# Mutations in a minibinder against a relaxase domain protein

The target was a relaxase/mobilization nuclease domain-containing protein from Bacteroidota.

Target sequence: MVAVIHTSSRLRSVLHYNENKLEQGQAECISAINYPKDADALSFNQKLNRIQRQLALNKRTKVNTVHVSLNFDPSEKLSKEQLAEISKAYLKGIGFEKQPALIYEHRDAGHPHVHIVTTNIKADGSRISLHNLGKNQSEKTRKEIEIDFGLVKAQDRKAQ

Starting binder: MTFDFGLTEEQYQEVVRFLETIDMDDYDVEDLVDFLGIFITSNYNKTLSREQLREILRRFLNR

Here is the predicted structure of the unmutated complex.
């Protein structure tokens, strides 16, 4: 499994990337973590507003939107339920367990890729530091997930 | 055009084709920077800075 992080100050644009692919039939929102409804019952505005309300609790932090791509080896056959479970484990491992998050399965490359949209702003208005997140906690977490879920290790595959 | 941001010439041409699929009337420059950033992280397992992404976009818009 390879995990790559994109950060932004613009939640709406990051959400639009994923929702545009959903509208084109190239993606599905498979989970809504810490949301009041299941992913299939949420409108675009309901998806946006939950994360927007939380990131607005901290007006000092400019980079307040986190996008994660989880890329799996083509040999791996993972159900939506397994992809959602892996994504929840990833978020927990990087300290985002309590964060509102949307999980999308993308199918535009002939193998499922998972995209996660979330915020580093906590419910108390404090922030989770993004400093070296990809280099430290993300790398530690993806290695633990590879073991726990029996995935192909990133070091055992060529760059995609 | 050849990039030195760790992209191959072939990867740059894929980026150009991706950007050509976007209806530019619907989005501002900063939206496009985010779309490009997500596209590159997802397809090439690379994280570029926003300044690097703006430079790629600037070159695309001026071609």
């Amino acid at each position: 499994m390879v995990a790559v992080i994109h950060t932004s100050s613009r939640l709406r644009s990051v959400l639009h990337y994923n929702e545009n692919k959903l509208e084109q039939g190239q993606a599905e929102c498979i989970s809504a973590i810490n949301y009041p409804k299941d992913a299939d019952a949420l409108s675009f505005n309901q998806k946006l507003n939950r994360i927007q309300r939380q990131l607005a609790l901290n007006k000092r932090t400019k980079v307040n939107t986190v996008h994660v791509s989880l890329n799996f080896d083509p040999s791996e056959k993972l159900s939506k339920e397994q992809l959602a479970e892996i994504s929840k484990a990833y978020l927990k491992g990087i300290g985002f367990e309590k964060q509102p998050a949307l999980i999308y399965e993308h199918r535009d490359a002939g193998h499922p890729h998972v995209h996660i949209v979330t915020t580093n702003i906590k419910a108390d208005g404090s922030r989770i530091s993004l400093h070296n997140l990809g280099k430290n906690q993300s790398e530690k977490t993806r290695k633990e997930i590879e073991i726990d879920f029996g995935l192909v290790k990133a070091q055992d595959r060529k760059a995609q | 055009m050849t990039f030195d941001f760790g992209l191959t010439e072939e990867q740059y041409q894929e980026v150009v084709r991706f950007l050509e699929t976007i209806d530019m009337d619907d989005y501002d420059v900063e939206d496009l920077v985010d779309f490009l950033g997500i596209f590159i992280t997802s397809n090439y397992n690379k994280t570029l800075s926003r300044e690097q992404l703006r430079e790629i976009l600037r070159r695309f818009l001026n071609r």

No binder described here was made or assayed; all structures and binding effects are predictions.

## 1. Candidate E51D

The mutation shortened E51, an acidic residue in binder helix 3 with no stable target contact. It did essentially nothing to predicted binding, and the starting design remained the running best. D51 also made no lasting contact, which probably explains the indifference.

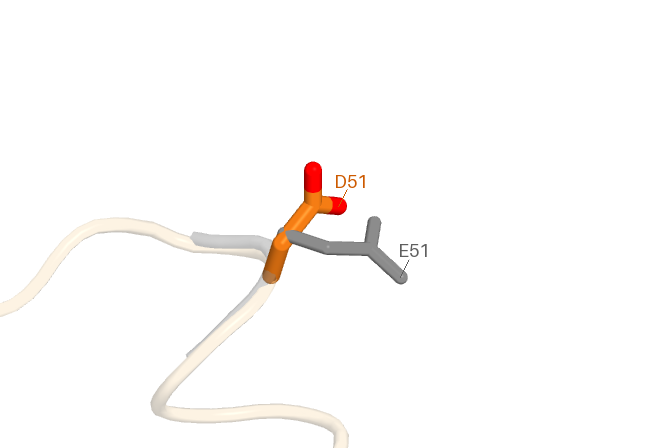
E51D, with the old side chain gray and the new one orange; target residues, blue when drawn, are out of range here. Throughout, dashed lines are the polar contacts of just the one model drawn; the text follows the consensus of the predictions, so the two can differ.

## 2. Candidate S42G

In binder helix 2, S42 hydrogen-bonded to target H115 and made a backbone hydrogen bond with target N71. The model returned improved binding for S42G, which was carried forward. G42 exchanged those bonds for a backbone hydrogen bond with target H111. Binder F39 now met target Y17, binder T41 gained a backbone hydrogen bond with target N71, and binder N45 shifted its packing from target V4 to N71. Removing the side chain may have let the helix settle closer.

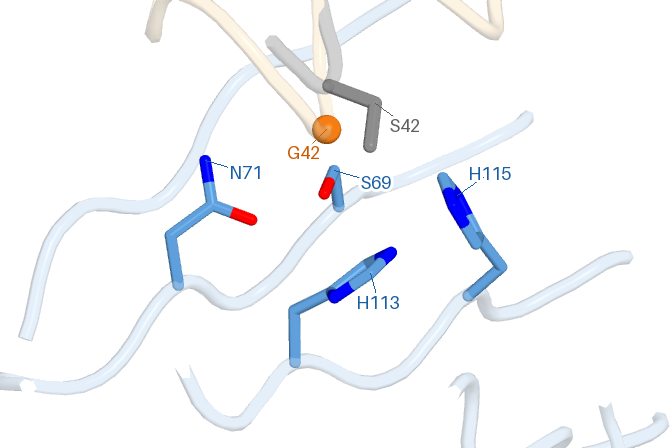
S42G with target S69, N71, H113 and H115.

## 3. Candidate I38L

I38, in binder helix 2, nestled against target H6, V14, Y17 and H67. Judged against the running best, the leucine variant's predicted hold was far looser, and it was discarded. The binder docked differently, leaving L38 without stable contacts. Leucine keeps isoleucine's size and hydrophobicity but branches farther from the backbone, which may have made the original placement less dependable.

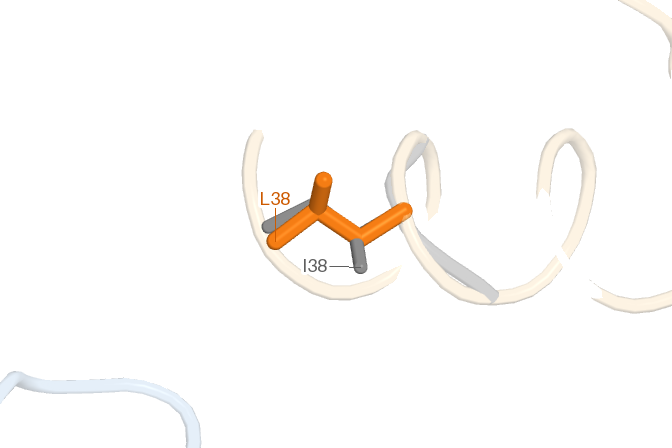
I38L in superposed binders, with no target residue in range.

## 4. Candidate E30D, F39W

Both mutations lay in binder helix 2, where E30 rested against target R10 and F39 against target Y17. The variant behaved in the model as a severely compromised binder and was dropped. In its altered pose, neither new residue held a contact. The shorter acid or the bulkier ring could have been responsible.

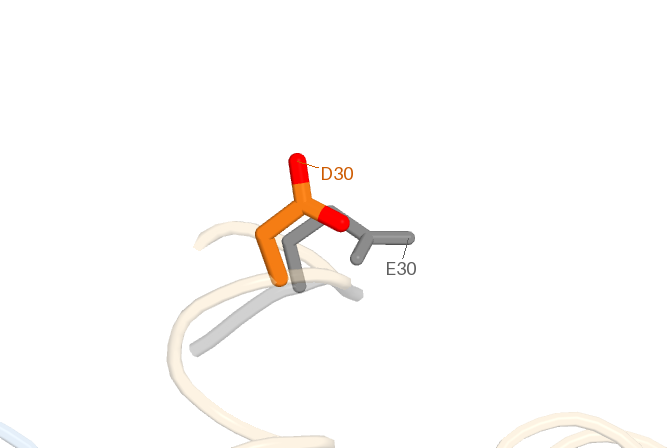
E30D in superposed binders, with no target residue nearby.

## 5. Candidate N43H, T47K

N43, in binder helix 2, grazed target D108, A109 and H111, while binder loop residue T47 hydrogen-bonded to the backbone of target I5. The pair greatly reduced predicted binding and was not kept. H43 still brushed target A109 and H111, but K47 found no steady partner. Losing threonine's short, hydroxyl-bearing side chain is a plausible cause, although that mutation was not isolated.

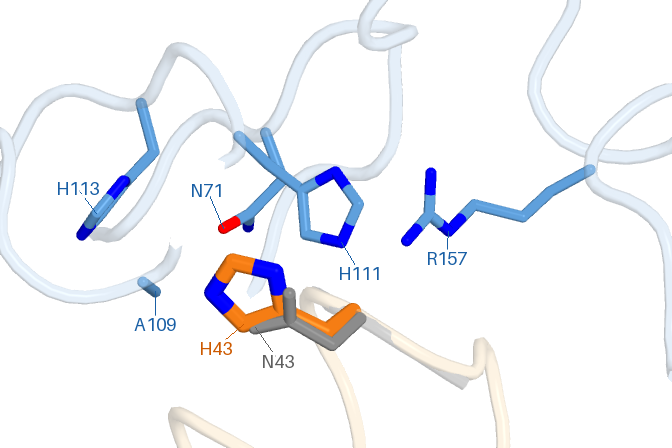
N43H in superposed binders, with target N71, A109, H111, H113 and R157.

## 6. Candidate V33S, T47R

V33, in binder helix 2, lightly touched target H6, and binder T47 supplied the bond to target I5. Modelled binding was heavily impaired, so the running best stood. The binder moved, and neither S33 nor R47 engaged the target. Arginine, like lysine, may be too long to replace threonine at a backbone contact, though the loss of valine could also have mattered.

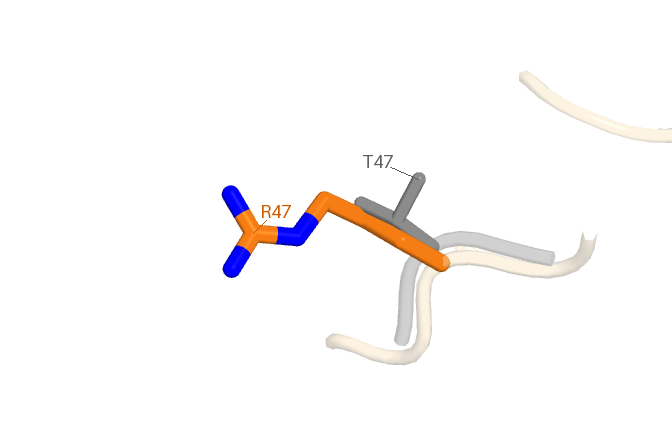
T47R in superposed binders, with no target residue in range.

## 7. Candidate N43H, N45S

Binder N43 skimmed target D108, A109 and H111; binder loop residue N45 lay against target V2 and N71 and hydrogen-bonded to the latter. The variant's predicted hold was firmer, and both mutations joined S42G in the running best. H43 packed against target D108 and A109 and hydrogen-bonded to the D108 backbone. S45 kept the bond to target N71 but gave up the packing. Histidine's ring, offering both a flat surface and polar nitrogens, may suit this target loop, but neither mutation can be credited alone.

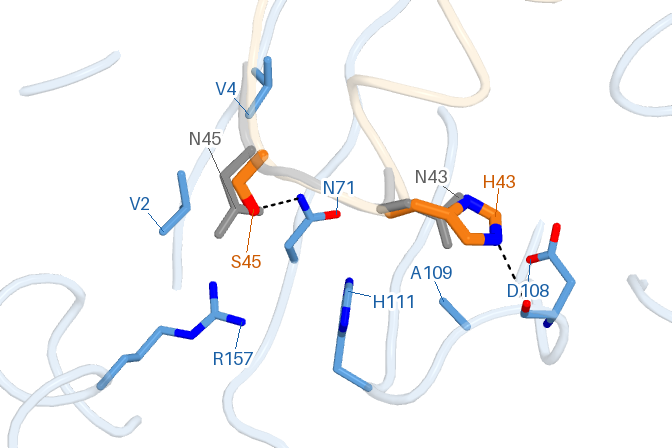
N43H and N45S with target V2, V4, N71, D108, A109 and H111.

## 8. Candidate T41A

T41, in binder helix 2, contacted target V4 and made a backbone hydrogen bond with target N71. T41A was modelled as a much poorer binder and was set aside. The pose changed, and A41 kept neither interaction. Alanine has the same backbone groups, so threonine's side-chain packing may have helped position that bond.

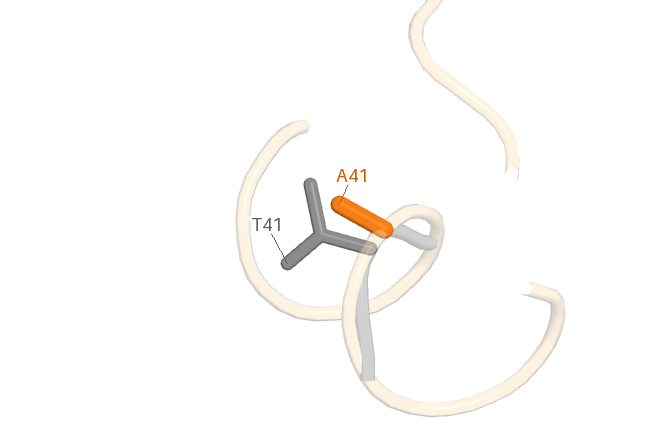
T41A in superposed binders, with no target residue nearby.

## 9. Candidate T41A, T47K

This candidate replaced binder T41, the partner of target V4 and N71, and binder T47, the partner of target I5. Predicted binding fell sharply, and the pair was rejected. Neither replacement made a stable contact in the new pose. Both threonines had engaged the target's N-terminal strand, so an attachment there was probably lost.

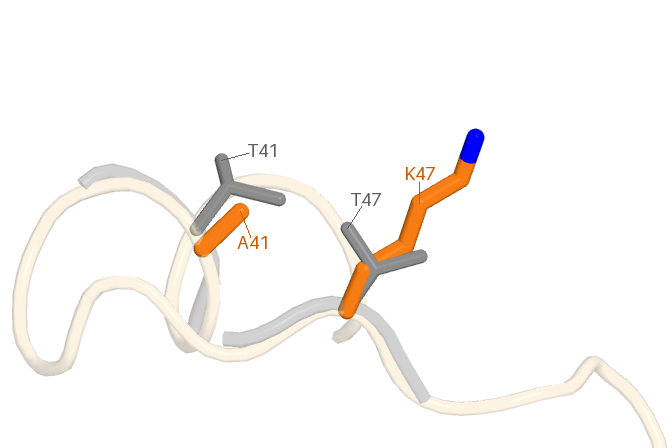
T41A and T47K in superposed binders, with no target residue in range.

## 10. Candidate I38L

I38L was made again, now in a binder carrying H43 and S45, where I38 still met target H6, V14, Y17 and H67. The model gave strongly impaired binding, leaving the running best unchanged. The binder again shifted and L38 lost those contacts, so the intervening mutations had offered no evident protection.

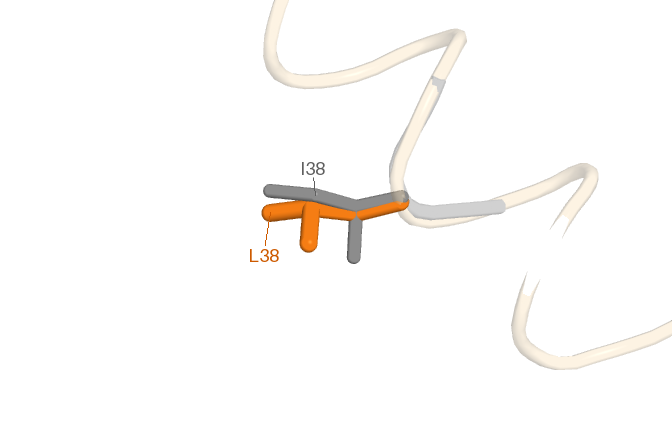
I38L in overlaid binders, with no target residue nearby.

## 11. Candidate I38V, T41Q

Valine trimmed binder I38, which faced target H6, V14, Y17 and H67, while glutamine lengthened binder T41 beside target V4 and N71. The computed hold was much looser than that of the running best, and neither mutation was retained. Both positions disengaged as the pose changed. Valine may have underfilled its site, or glutamine fitted poorly against the strand.

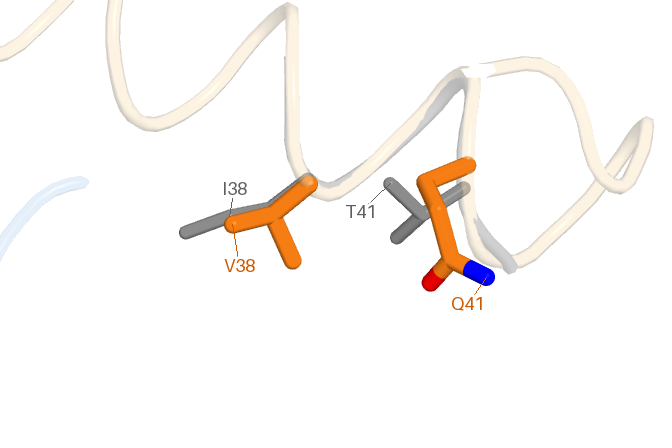
I38V and T41Q in superposed binders, with no target residue in range.

## 12. Candidate I38L, T47K

These mutations altered binder I38, seated among target H6, V14, Y17 and H67, and binder T47, bonded to target I5. The variant was predicted to be a badly compromised binder and was discarded. It adopted another pose, with no lasting contact at either position. Because I38L alone had been similarly damaging, the contribution of T47K was unclear.

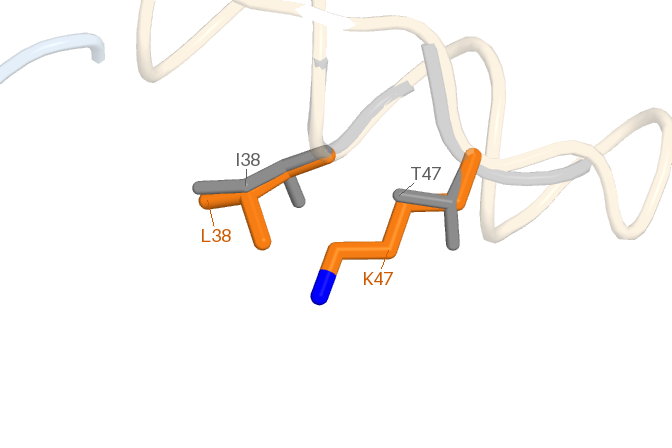
I38L and T47K in superposed binders, with no target residue nearby.

## 13. Candidate D34K

D34, in binder helix 2, hydrogen-bonded to target H6, S8 and S13 and also packed against S13. Reversing its charge greatly reduced predicted binding, so aspartate stayed. K34 had no steady partner in the resulting, different pose. A compact carboxylate can accept hydrogen bonds from several directions, a role that lysine, a long donor, probably could not fill.

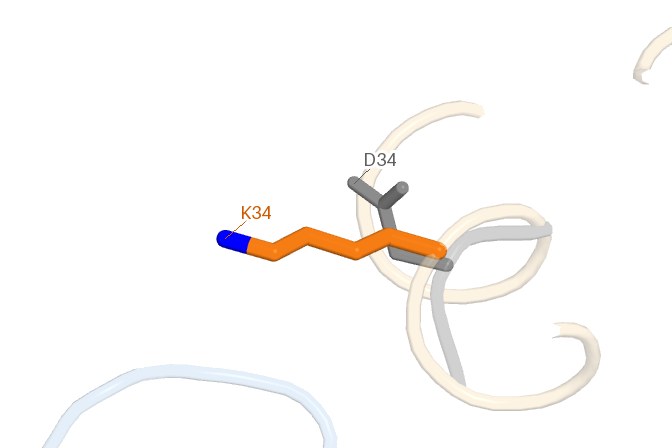
D34K in superposed binders, with no target residue in range.

## 14. Candidate F35V

F35, in binder helix 2, lay across S13, H16 and Y17 of a target helix. The model indicated impaired binding for F35V, and phenylalanine was retained. V35 reached only target Y17, and a new hydrogen bond from binder Y27 to target H16 did not compensate. Valine was probably too small to cover the surface that the ring had spanned.

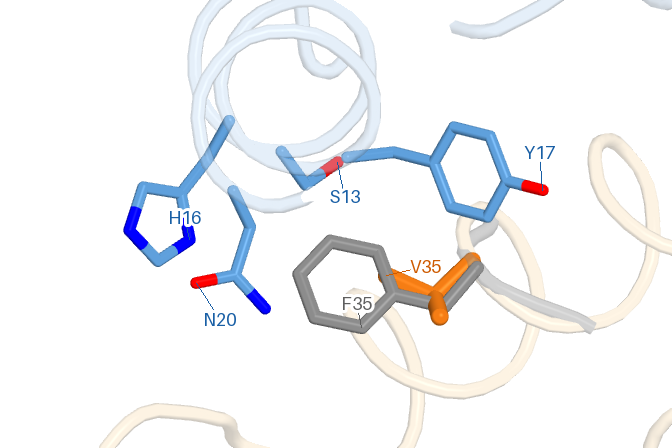
F35V with target S13, H16, Y17 and N20.

## 15. Candidate I38L, T41A

Binder I38 packed against target H6, V14, Y17 and H67; about one helical turn later, binder T41 met target V4 and N71. The double variant's predicted grip was far weaker, and it was dropped. The binder was repositioned, with neither new residue in stable contact, consistent with each mutation's effect alone.

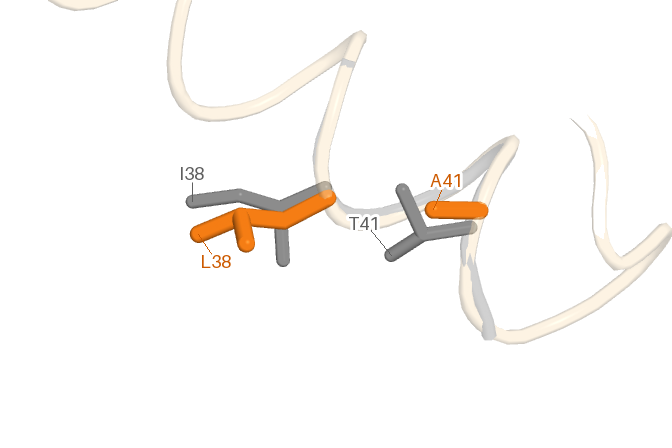
I38L and T41A in superposed binders, with no target residue nearby.

## 16. Candidate I38L, L57V

The mutation of binder I38, facing target H6, V14, Y17 and H67, was paired with one at L57, a binder helix 3 residue without stable target contacts. The variant behaved in the model as roughly equivalent to the running best, which it did not replace. L38 retained all of isoleucine's partners. Target S13 lost its hydrogen bond to binder D34 and traded packing with binder D31 for a hydrogen bond. Leucine could therefore fit, but the contacts do not explain why it did so alongside V57.

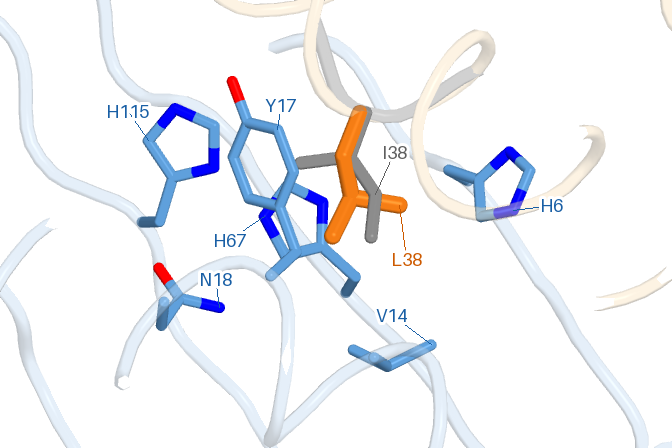
I38L with target H6, V14, Y17, N18, H67 and H115.

## 17. Candidate D31N, S45Y

D31, in binder helix 2, formed a salt bridge with target R10 and touched target S13; binder loop residue S45 hydrogen-bonded to target N71. The mutations cut predicted binding severely and were not adopted. The binder could not be placed reliably, so its new contacts are unknown. Neutralizing the aspartate and crowding the loop with tyrosine are both possible causes.

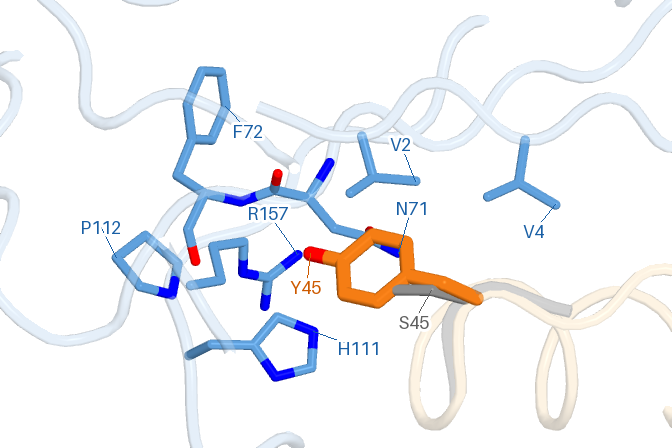
S45Y laid onto the earlier design's pose, near target V2, V4, N71, F72 and H111.

## 18. Candidate I38L, K46M

Binder I38 sat against target H6, V14, Y17 and H67, while binder loop residue K46 only grazed target V4. Modelled binding was essentially unaltered, and the running best stood. L38 preserved the packing, and M46 remained marginal beside target V4. The contacts again give no reason why a second mutation made leucine tolerable.

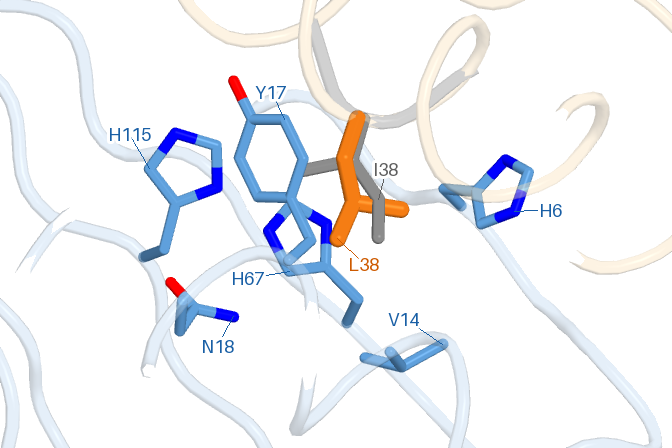
I38L among target H6, V14, Y17, N18, H67 and H115.

## The final design and what the predictions favor

The best design was candidate 7, carrying S42G, N43H and N45S. It was predicted to bind far better than the starting design, with a confidently modelled interface.

Final binder: MTFDFGLTEEQYQEVVRFLETIDMDDYDVEDLVDFLGIFITGHYSKTLSREQLREILRRFLNR

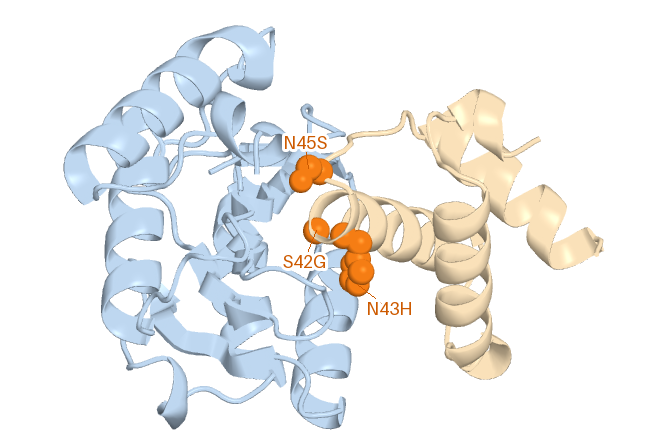
The final complex, with the target pale blue, the binder pale orange and side chains differing from the start as orange spheres.

The predictions favor an interface carried by binder helix 2. Its polar end offers acidic D31, with loop residue D28, to target R10, and a short hydrogen-bond acceptor, D34, to target H6, S8 and S13. Aromatic binder residues F18, F35 and F39 gather around target Y17. Isoleucine is the dependable choice at binder position 38, where leucine fitted only sometimes and never improved predicted binding.

Farther along the binder, the predictions favor threonine at 41 against target V4, glycine at 42, histidine at 43 together with serine at 45, and threonine at 47 for the backbone of target I5. They argue against lysine at binder position 34, shrinking F35 to valine, and alanine at 41. Long basic residues at 47 also appear unfavorable, although they were examined only alongside other mutations.